Antibody Fv variants against a hemerythrin-like domain-containing protein

The target is a hemerythrin-like domain-containing protein from Pseudomonadota, or possibly one domain of it: MSTIVDFLGADHRACDDLFASAEAAAAQKNWDSARTLFTRFHEAMEHHLTMEEEVLFPAFEKRPGMAAGPTQVMRSEHVQMRGLMDDMANAVAASNRDGYLGLSETLNMLMQQHNLKEENMLYPMSDQVLNSERDGLIRTMEGMAR

The starting antibody Fv is: VH: QVQLQESGPGLVKPSETLSLTCTVSGFSLSGSQLHWVRQAPGKGLEWLGVIFSLGYTLYNTPFTSRLTISVDTSKNQFSLKLSSVTAADTAVYYCARNEDFLIAHWGQGTLVTVSS VL: EIVLTQSPDFQSVTPKEKVTITCRASQSVFMWLHWYQQKPDQSPKLLIKHASELLSGIPSRFSGSGSGTDFTLTINSLEAEDAATYYCQQMFYTELTFGQGTKLEIK

Co-folded model of the target and the binder:
Amino acid sequence: MSTIVDFLGADHRACDDLFASAEAAAAQKNWDSARTLFTRFHEAMEHHLTMEEEVLFPAFEKRPGMAAGPTQVMRSEHVQMRGLMDDMANAVAASNRDGYLGLSETLNMLMQQHNLKEENMLYPMSDQVLNSERDGLIRTMEGMAR
Amino acid sequence: QVQLQESGPGLVKPSETLSLTCTVSGFSLSGSQLHWVRQAPGKGLEWLGVIFSLGYTLYNTPFTSRLTISVDTSKNQFSLKLSSVTAADTAVYYCARNEDFLIAHWGQGTLVTVSS
Amino acid sequence: EIVLTQSPDFQSVTPKEKVTITCRASQSVFMWLHWYQQKPDQSPKLLIKHASELLSGIPSRFSGSGSGTDFTLTINSLEAEDAATYYCQQMFYTELTFGQGTKLEIK
């Protein structure tokens, strides 16, 4: 059975791949591809954040002493990431290469820092603290509509 | 090589606005985060805030009503404005660059004294 | 706000002694705790990242340990050049904080 680290970490990698593909297309001014790939990235990332916010974080926050813990930081960073993705959506729609690439670099820095906290701390803690619920949580997240 | 240099007036009167500039070189502003940190004489380090190269900012809560951090990428400059200063704002002010998610490169600092 | 409390505030030490500085966080910062050295009239210098990882070029006499709320910086055989003020700093929560500092002086 998969762990939360493995399941959500793999989803980070899938989002990273779409992000890099959209950035490459925008850099080359391949705007039809850039819009398609960014839309895929945006939807994949929103789905990832939603799995965490609706399934993982609530389960984690219900444990004694966890309600004001690391998930509050993660939720705050999700707000910042969504703001950047909205701005990137506008930039890609406008075929604004320099705008998109600057936003892309900013989002990449925020995402890498965010993902490091999750992969090296939050996800391992979740696997430990939520061990008995883990398989059910993963199945719920796998069943969420895209 | 990475260089950060703070500049600004050494003396500011109470109730006025403290304005500082951090001029940077030796790294790309794209994807950069720049922090402002201050240190009152004989005291410890106090984080003021951070700015991303596109102008997104986060401020330390006590400063949110008085602090503005900005960037001018055409001049390789970051700026700090702190309004309504008092003697408590007397400090050495540092700008510092985030690298690999760590505050690793610091300017030399500039002393600002708030005095009548 | 996450408060970092260092101990001691000040220590006078003999060269070659082992020195231990502690940092306690008001709530868990996990491993996102870093140590800085600041010599008189100089800017801070990052020594240790993520509680225990020495930066390149930092002498091996420096080490760090801990996680969660309790952290330690150790200087195994103090040298005269280590006279400085040391700060812990957390970078897990949005608003970054520093400990109040520990000043080391050589006897």

The site is a largely helical surface. Antibody residues carry H: or L: for the heavy or light chain, target residues have no prefix, and numbering is sequential along each chain. The heavy chain's CDR-H1 and CDR-H2 meet Leu84, Asp87, Gly102, Leu103, Glu105 and Thr106, while CDR-H3 lies against Met109, Gln112, Gln113 and Leu116. Aromatic residues in CDR-L1 and CDR-L3 cover a mostly nonpolar patch formed by Pro70, Val73, Leu116, Lys117, Met121 and Met125. None of these antibodies has been made or assayed, so structures and outcomes alike are predictions.

The first variant carries L:Tyr93Ile in CDR-L3, where the tyrosine rests against Val73. The mutation is predicted to be deleterious, and the starting design remains the current lead. The isoleucine cannot be placed reliably, but a shorter, branched side chain may be a poor substitute for a flat ring against the valine.

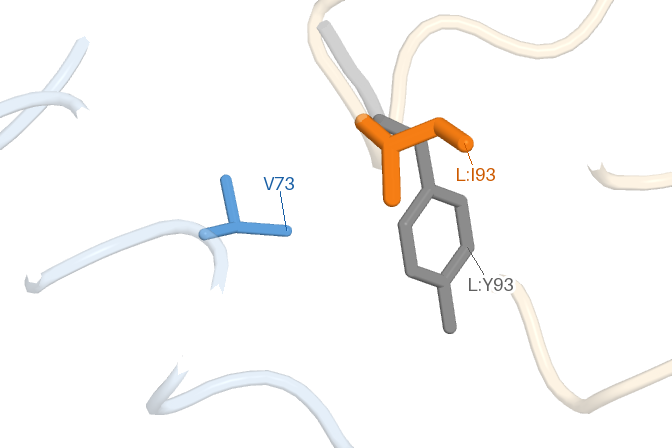
L:Tyr93Ile overlaid on the earlier design's pose near Val73, with the old side chain gray, the new one orange and the target blue. Dashes in these pictures mark polar contacts in a single prediction; the text goes by what most predictions agree on, which may be fewer bonds.

H:Leu54Ser replaces a CDR-H2 leucine that touches Gly102 and Leu103. The result is a predicted gain, and this variant becomes the current lead. The serine stays against Gly102, gives up Leu103 and donates or accepts a hydrogen bond at Thr106, which H:Tyr56 now also touches. A small hydroxyl-bearing residue probably suits this spot because it can pair with the threonine while leaving room for the loop to settle.

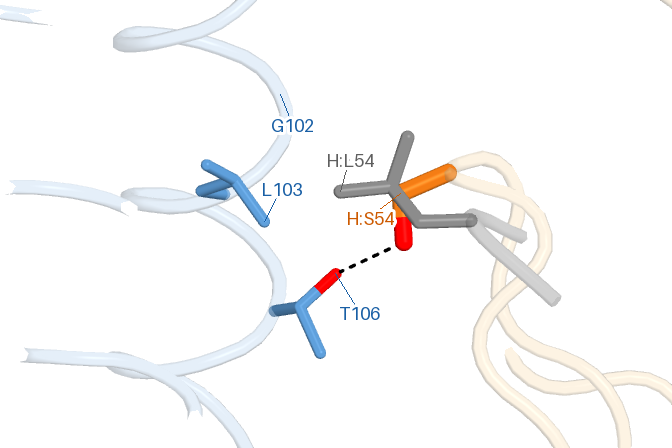
H:Leu54Ser with target Gly102, Leu103 and Thr106.

L:Tyr93Trp puts a larger ring in place of the tyrosine that contacts Val73. This gives a predicted loss and is not kept. The tryptophan still reaches Val73, but a contact that the current lead makes between H:Gln33 and Met109 disappears. Together with the isoleucine result, this suggests that tyrosine's shape or hydroxyl matters more here than hydrophobicity alone.

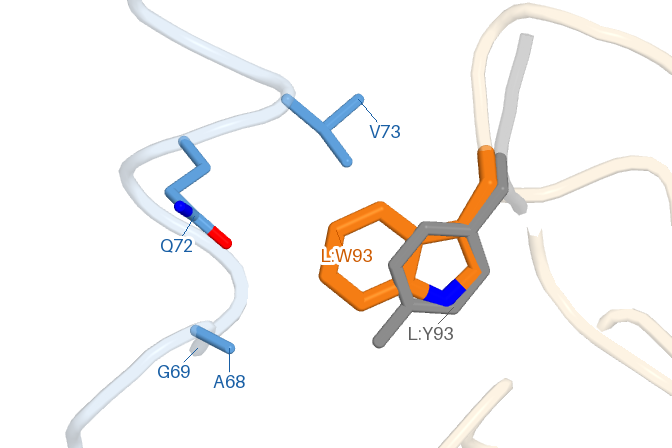
L:Tyr93Trp with target Ala68, Gly69, Gln72 and Val73.

In CDR-L1, L:Trp32Met removes an indole that lies against Lys117 and Met121 in the current lead. A large loss is predicted, so the tryptophan stays. The methionine's position is uncertain. A likely explanation is that a thin, flexible chain cannot replace the broad face that tryptophan offers to these long target side chains.

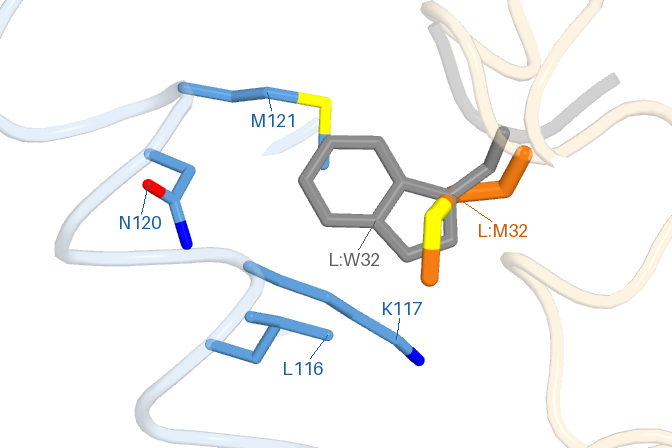
L:Trp32Met beside target Leu116, Lys117, Asn120 and Met121.

L:Phe30Tyr adds a hydroxyl to the CDR-L1 ring that sits against Pro70, Met121 and Met125. It is predicted to be beneficial and is carried forward. The tyrosine touches the same residues and shows no new hydrogen bond to the target, so the contacts do not explain the gain. The hydroxyl may simply suit a ring edge exposed to water.

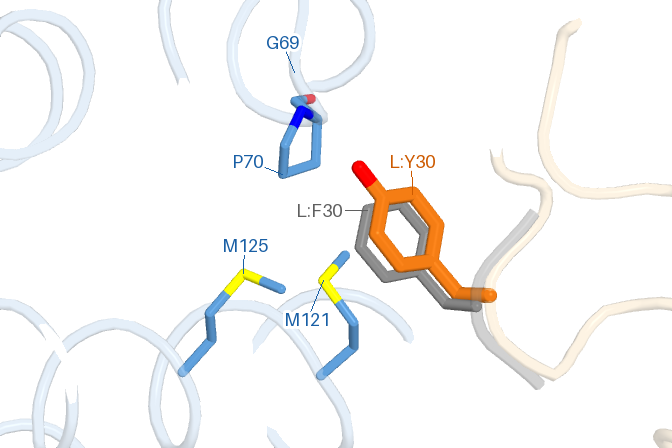
L:Phe30Tyr among target Gly69, Pro70, Met121 and Met125.

H:Asn98Leu changes a CDR-H3 asparagine that only grazes Met109. The mutation is predicted to be strongly deleterious and is dropped. Leucine makes marginal contact with Met109 and Gln113, which hardly accounts for so large an effect. The asparagine's amide may help to shape the loop, a role that target contacts would not reveal.

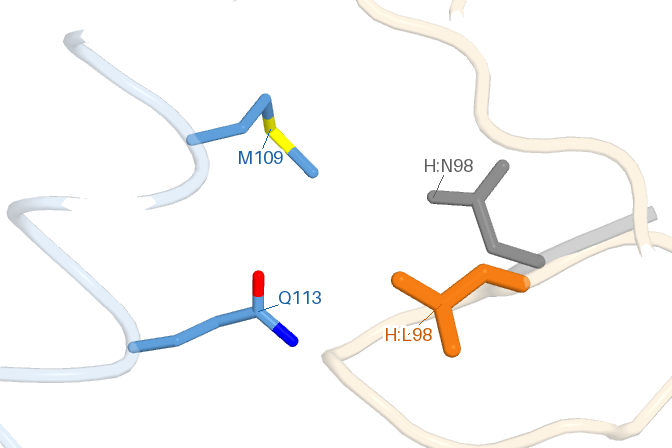
H:Asn98Leu near target Met109 and Gln113.

H:Gln33Met alters a CDR-H1 glutamine that leans on Met109 and forms a hydrogen bond with Gln113. The outcome is a predicted loss, leaving the current lead unchanged. Methionine preserves the Met109 contact but lacks the amide that pairs with Gln113. Because the side chains are similar in length, the missing hydrogen bond is the likeliest cause.

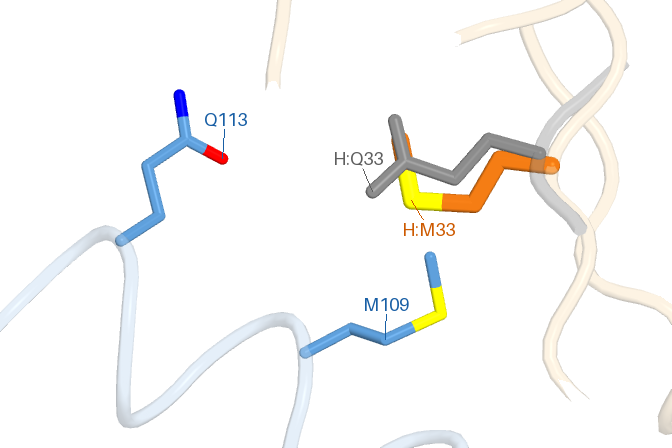
H:Gln33Met with target Met109 and Gln113.

The next variant combines H:Ser32Trp and H:Phe101Trp. The CDR-H1 serine just brushes Met109, whereas the CDR-H3 phenylalanine lies across Met109, Gln112, Gln113 and Leu116. The pair brings a large predicted loss and is set aside. Neither tryptophan has a dependable modelled position. Added bulk may crowd the target helix, though the effect cannot be assigned to either mutation.

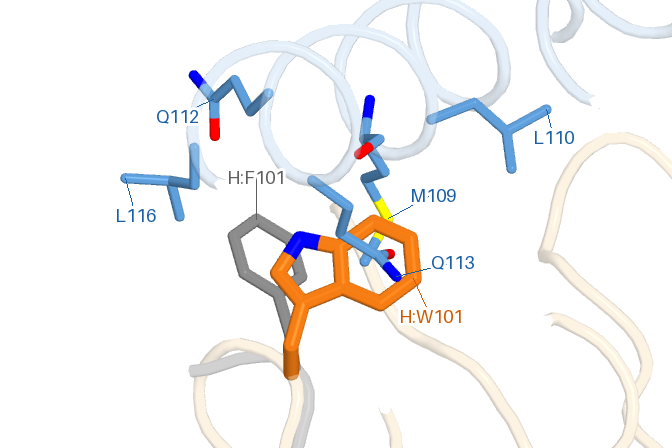
H:Phe101Trp overlaid on the earlier design's pose, with target Met109, Leu110, Gln112, Gln113 and Leu116.

L:Tyr30Glu comes together with L:Phe92Trp. The tyrosine covers Pro70, Met121 and Met125, while the CDR-L3 phenylalanine contacts Pro70, Val73, Lys117 and Met121 and hydrogen-bonds to Lys117 through its backbone. This variant is predicted to be strongly deleterious, and neither mutation is kept. How the new residues sit is unresolved. A charge on the nonpolar patch could be responsible, as could an oversized ring beside it.

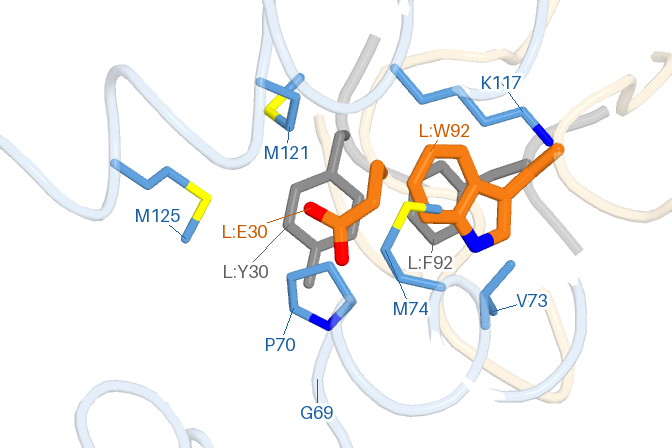
L:Phe92Trp and L:Tyr30Glu with target residues including Pro70, Val73, Lys117, Met121 and Met125.

Another pairing is H:Ser30Thr with L:Tyr30His. The CDR-H1 serine hydrogen-bonds to Glu105, and the tyrosine lies on Pro70, Met121 and Met125. The prediction is a large loss, so the current lead stands. No trustworthy contacts emerge for either replacement. Histidine's smaller, more polar ring may cover the methionines poorly, or threonine's extra methyl may disturb the bond to Glu105.

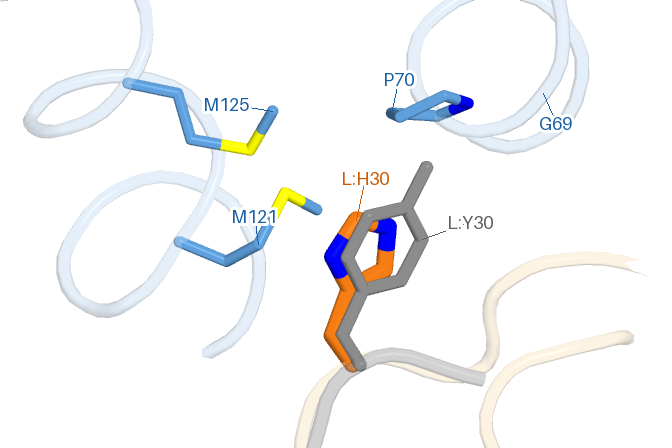
L:Tyr30His beside target Gly69, Pro70, Met121 and Met125.

H:Phe52Gln exchanges a CDR-H2 ring for an amide at a position that contacts Thr106, Met109 and Leu110 in the current lead. A large predicted loss follows, and the phenylalanine is retained. The glutamine cannot be located with confidence, but this mostly nonpolar stretch of helix presumably favors a broad hydrophobic partner.

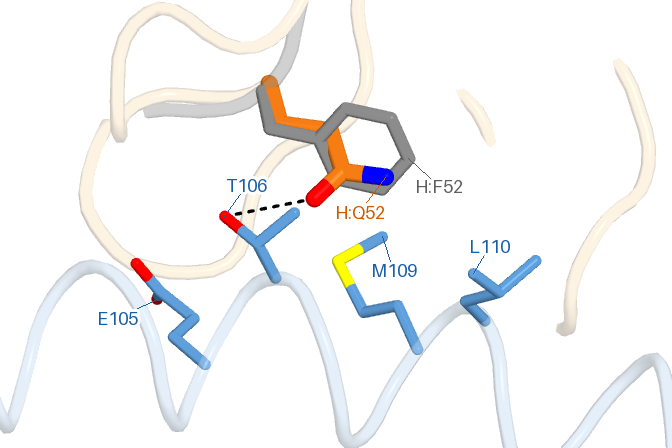
H:Phe52Gln with target Glu105, Thr106, Met109 and Leu110.

H:Ser32Ile and L:Leu96Lys are introduced together. The serine has only glancing contact with Met109, and the CDR-L3 leucine has no consistent contact with the target. The variant shows a large predicted gain and becomes the current lead. Isoleucine still only skims Met109 and lysine finds no regular target partner, so the contacts leave the gain unexplained. Altered loop support or packing between the antibody chains is possible, and neither mutation can take the credit alone.

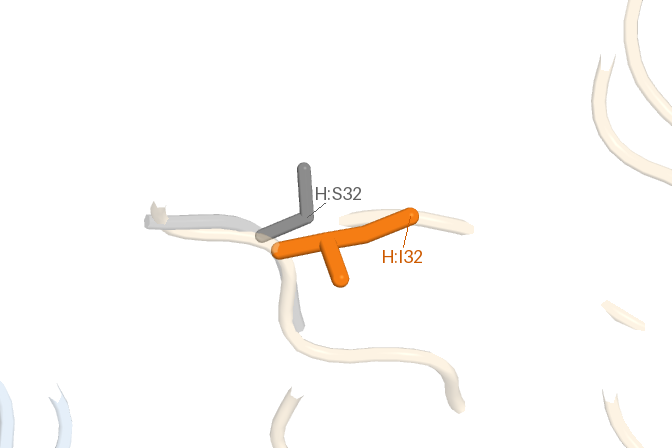
H:Ser32Ile, with no target residue close enough to be drawn.

H:Asn98Asp accompanies L:Trp32Phe. The asparagine lies at the fringe of Met109, and the tryptophan rests on Lys117 and Met121. Together they are predicted to be strongly deleterious and are discarded. Aspartate makes no lasting target contact, phenylalanine keeps both of the tryptophan's partners, and H:Phe101 loses its contact with Leu116. The result fits the earlier suggestions of a loop-shaping amide and a need for a broad indole, without separating them.

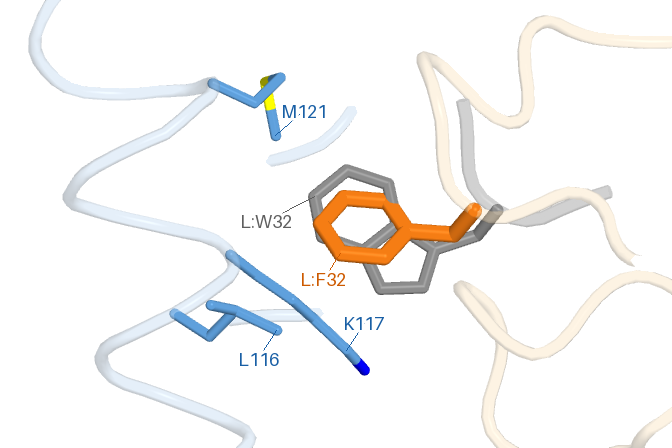
L:Trp32Phe with target Leu116, Lys117 and Met121.

Within CDR-L3, L:Met91Asp is paired with L:Lys96Gln. The methionine lightly touches Lys117, while the antibody's lysine has no stable target contact. The combination is predicted to be beneficial, and both mutations enter the current lead. Aspartate remains at the edge of Lys117 and glutamine stays off the target, but L:Thr94 gains a hydrogen bond to Gln80. A small loop adjustment may contribute, as may a more negative charge near Lys117, although no salt bridge is evident.

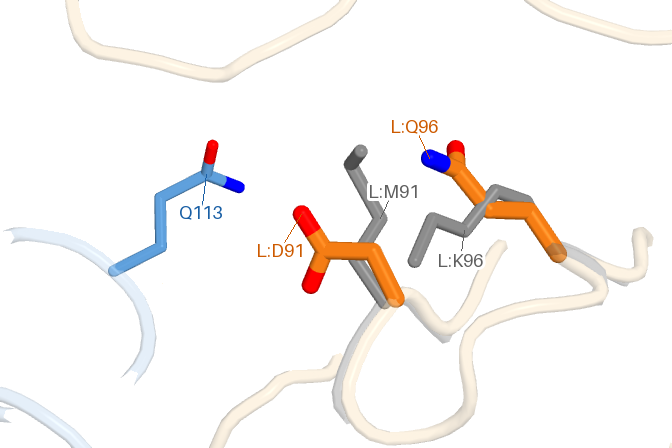
L:Met91Asp and L:Lys96Gln with target Gln113.

H:Phe52Gln is next combined with L:Phe92Glu. The heavy-chain ring contacts Thr106, Met109 and Leu110, and the light-chain ring contacts Pro70, Val73, Lys117 and Met121. This yields a large predicted loss, and both phenylalanines stay. Glutamine reaches Thr106 and Met109 but not Leu110, while glutamate retains only the backbone hydrogen bond to Lys117. The hydrogen bonds from H:Ser30 to Glu105 and from H:Gln33 to Gln113 also vanish, along with the contact between H:Tyr56 and Leu84. Removing both rings appears to loosen the wider interface.

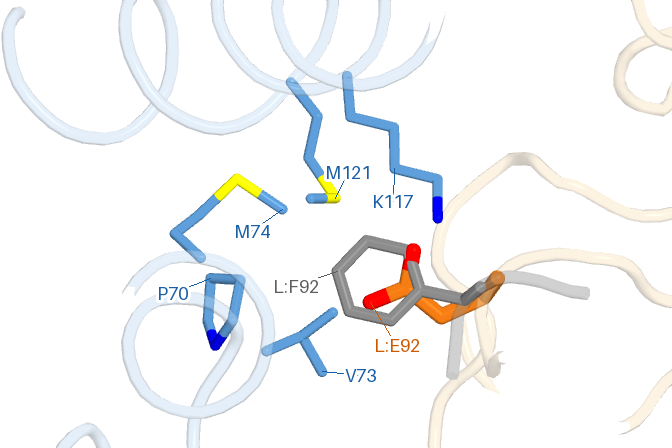
L:Phe92Glu among target Pro70, Val73, Met74, Lys117 and Met121.

L:Gln27Val changes a CDR-L1 glutamine that just reaches Ala68 in a target loop. It is predicted to be neutral, and the current lead is kept. Valine has no persistent target contact, suggesting that the glutamine's peripheral touch contributes little.

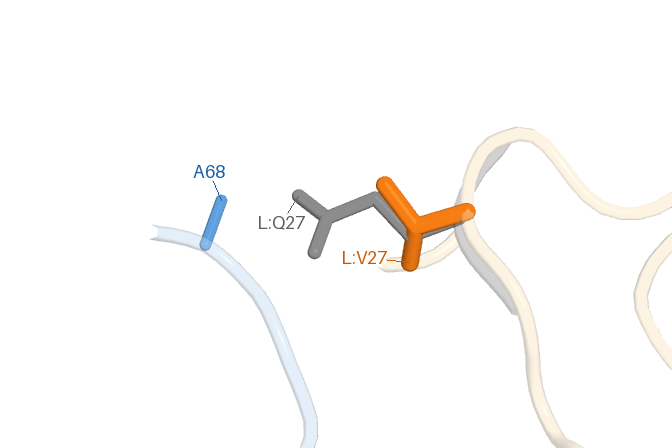
L:Gln27Val near target Ala68.

The best design overall carries H:Ser32Ile, H:Leu54Ser, L:Phe30Tyr, L:Met91Asp and L:Leu96Gln relative to the start. It represents a large predicted gain over that design, and its interface is modelled with confidence.

Its sequence is: VH: QVQLQESGPGLVKPSETLSLTCTVSGFSLSGIQLHWVRQAPGKGLEWLGVIFSSGYTLYNTPFTSRLTISVDTSKNQFSLKLSSVTAADTAVYYCARNEDFLIAHWGQGTLVTVSS VL: EIVLTQSPDFQSVTPKEKVTITCRASQSVYMWLHWYQQKPDQSPKLLIKHASELLSGIPSRFSGSGSGTDFTLTINSLEAEDAATYYCQQDFYTEQTFGQGTKLEIK

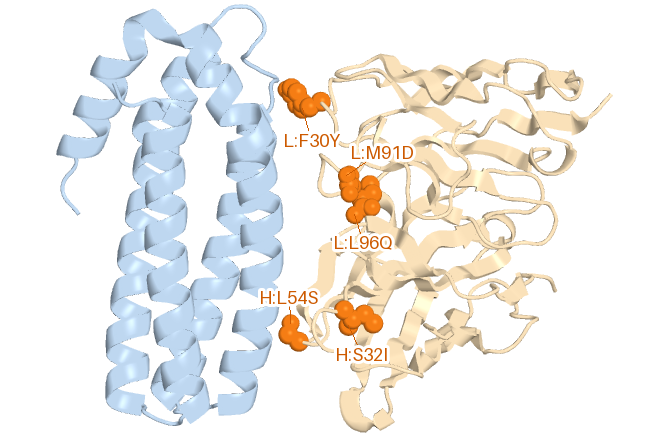
The whole final complex, with the target pale blue, the antibody pale orange and side chains that differ from the start as orange spheres.

The predictions favor aromatic cover over two regions of this target. On the light-chain side, L:Tyr30, L:Trp32, L:Phe92 and L:Tyr93 cover the patch around Pro70, Val73, Lys117, Met121 and Met125. Single mutations support tyrosine at L:30 and L:93 and tryptophan at L:32. On the heavy-chain side, H:Phe52, H:Tyr56 and H:Phe101 cover Leu84 and the helix from Thr106 to Gln113. The evidence for H:Phe52 is direct, whereas L:Phe92 and H:Phe101 change only in pairs and the case for H:Tyr56 rests on contacts alone.

Around these rings, the predictions favor polar side chains with a matching partner, notably a small hydroxyl at H:54 for Thr106 and an amide at H:33 for Gln113. In the best design, H:Ser30, H:Ser53 and the H:Gly31 backbone also hydrogen-bond to Glu105, and L:Thr94 to Gln80. Residues with little target contact matter too: H:Asn98 is best preserved, and H:Ile32, L:Asp91 and L:Gln96 are favored as a set whose individual contributions are unknown. The predictions argue against trading the contact rings for aliphatic, charged or amide side chains, enlarging them to tryptophan, or assuming that a residue is free to change because it scarcely meets the target.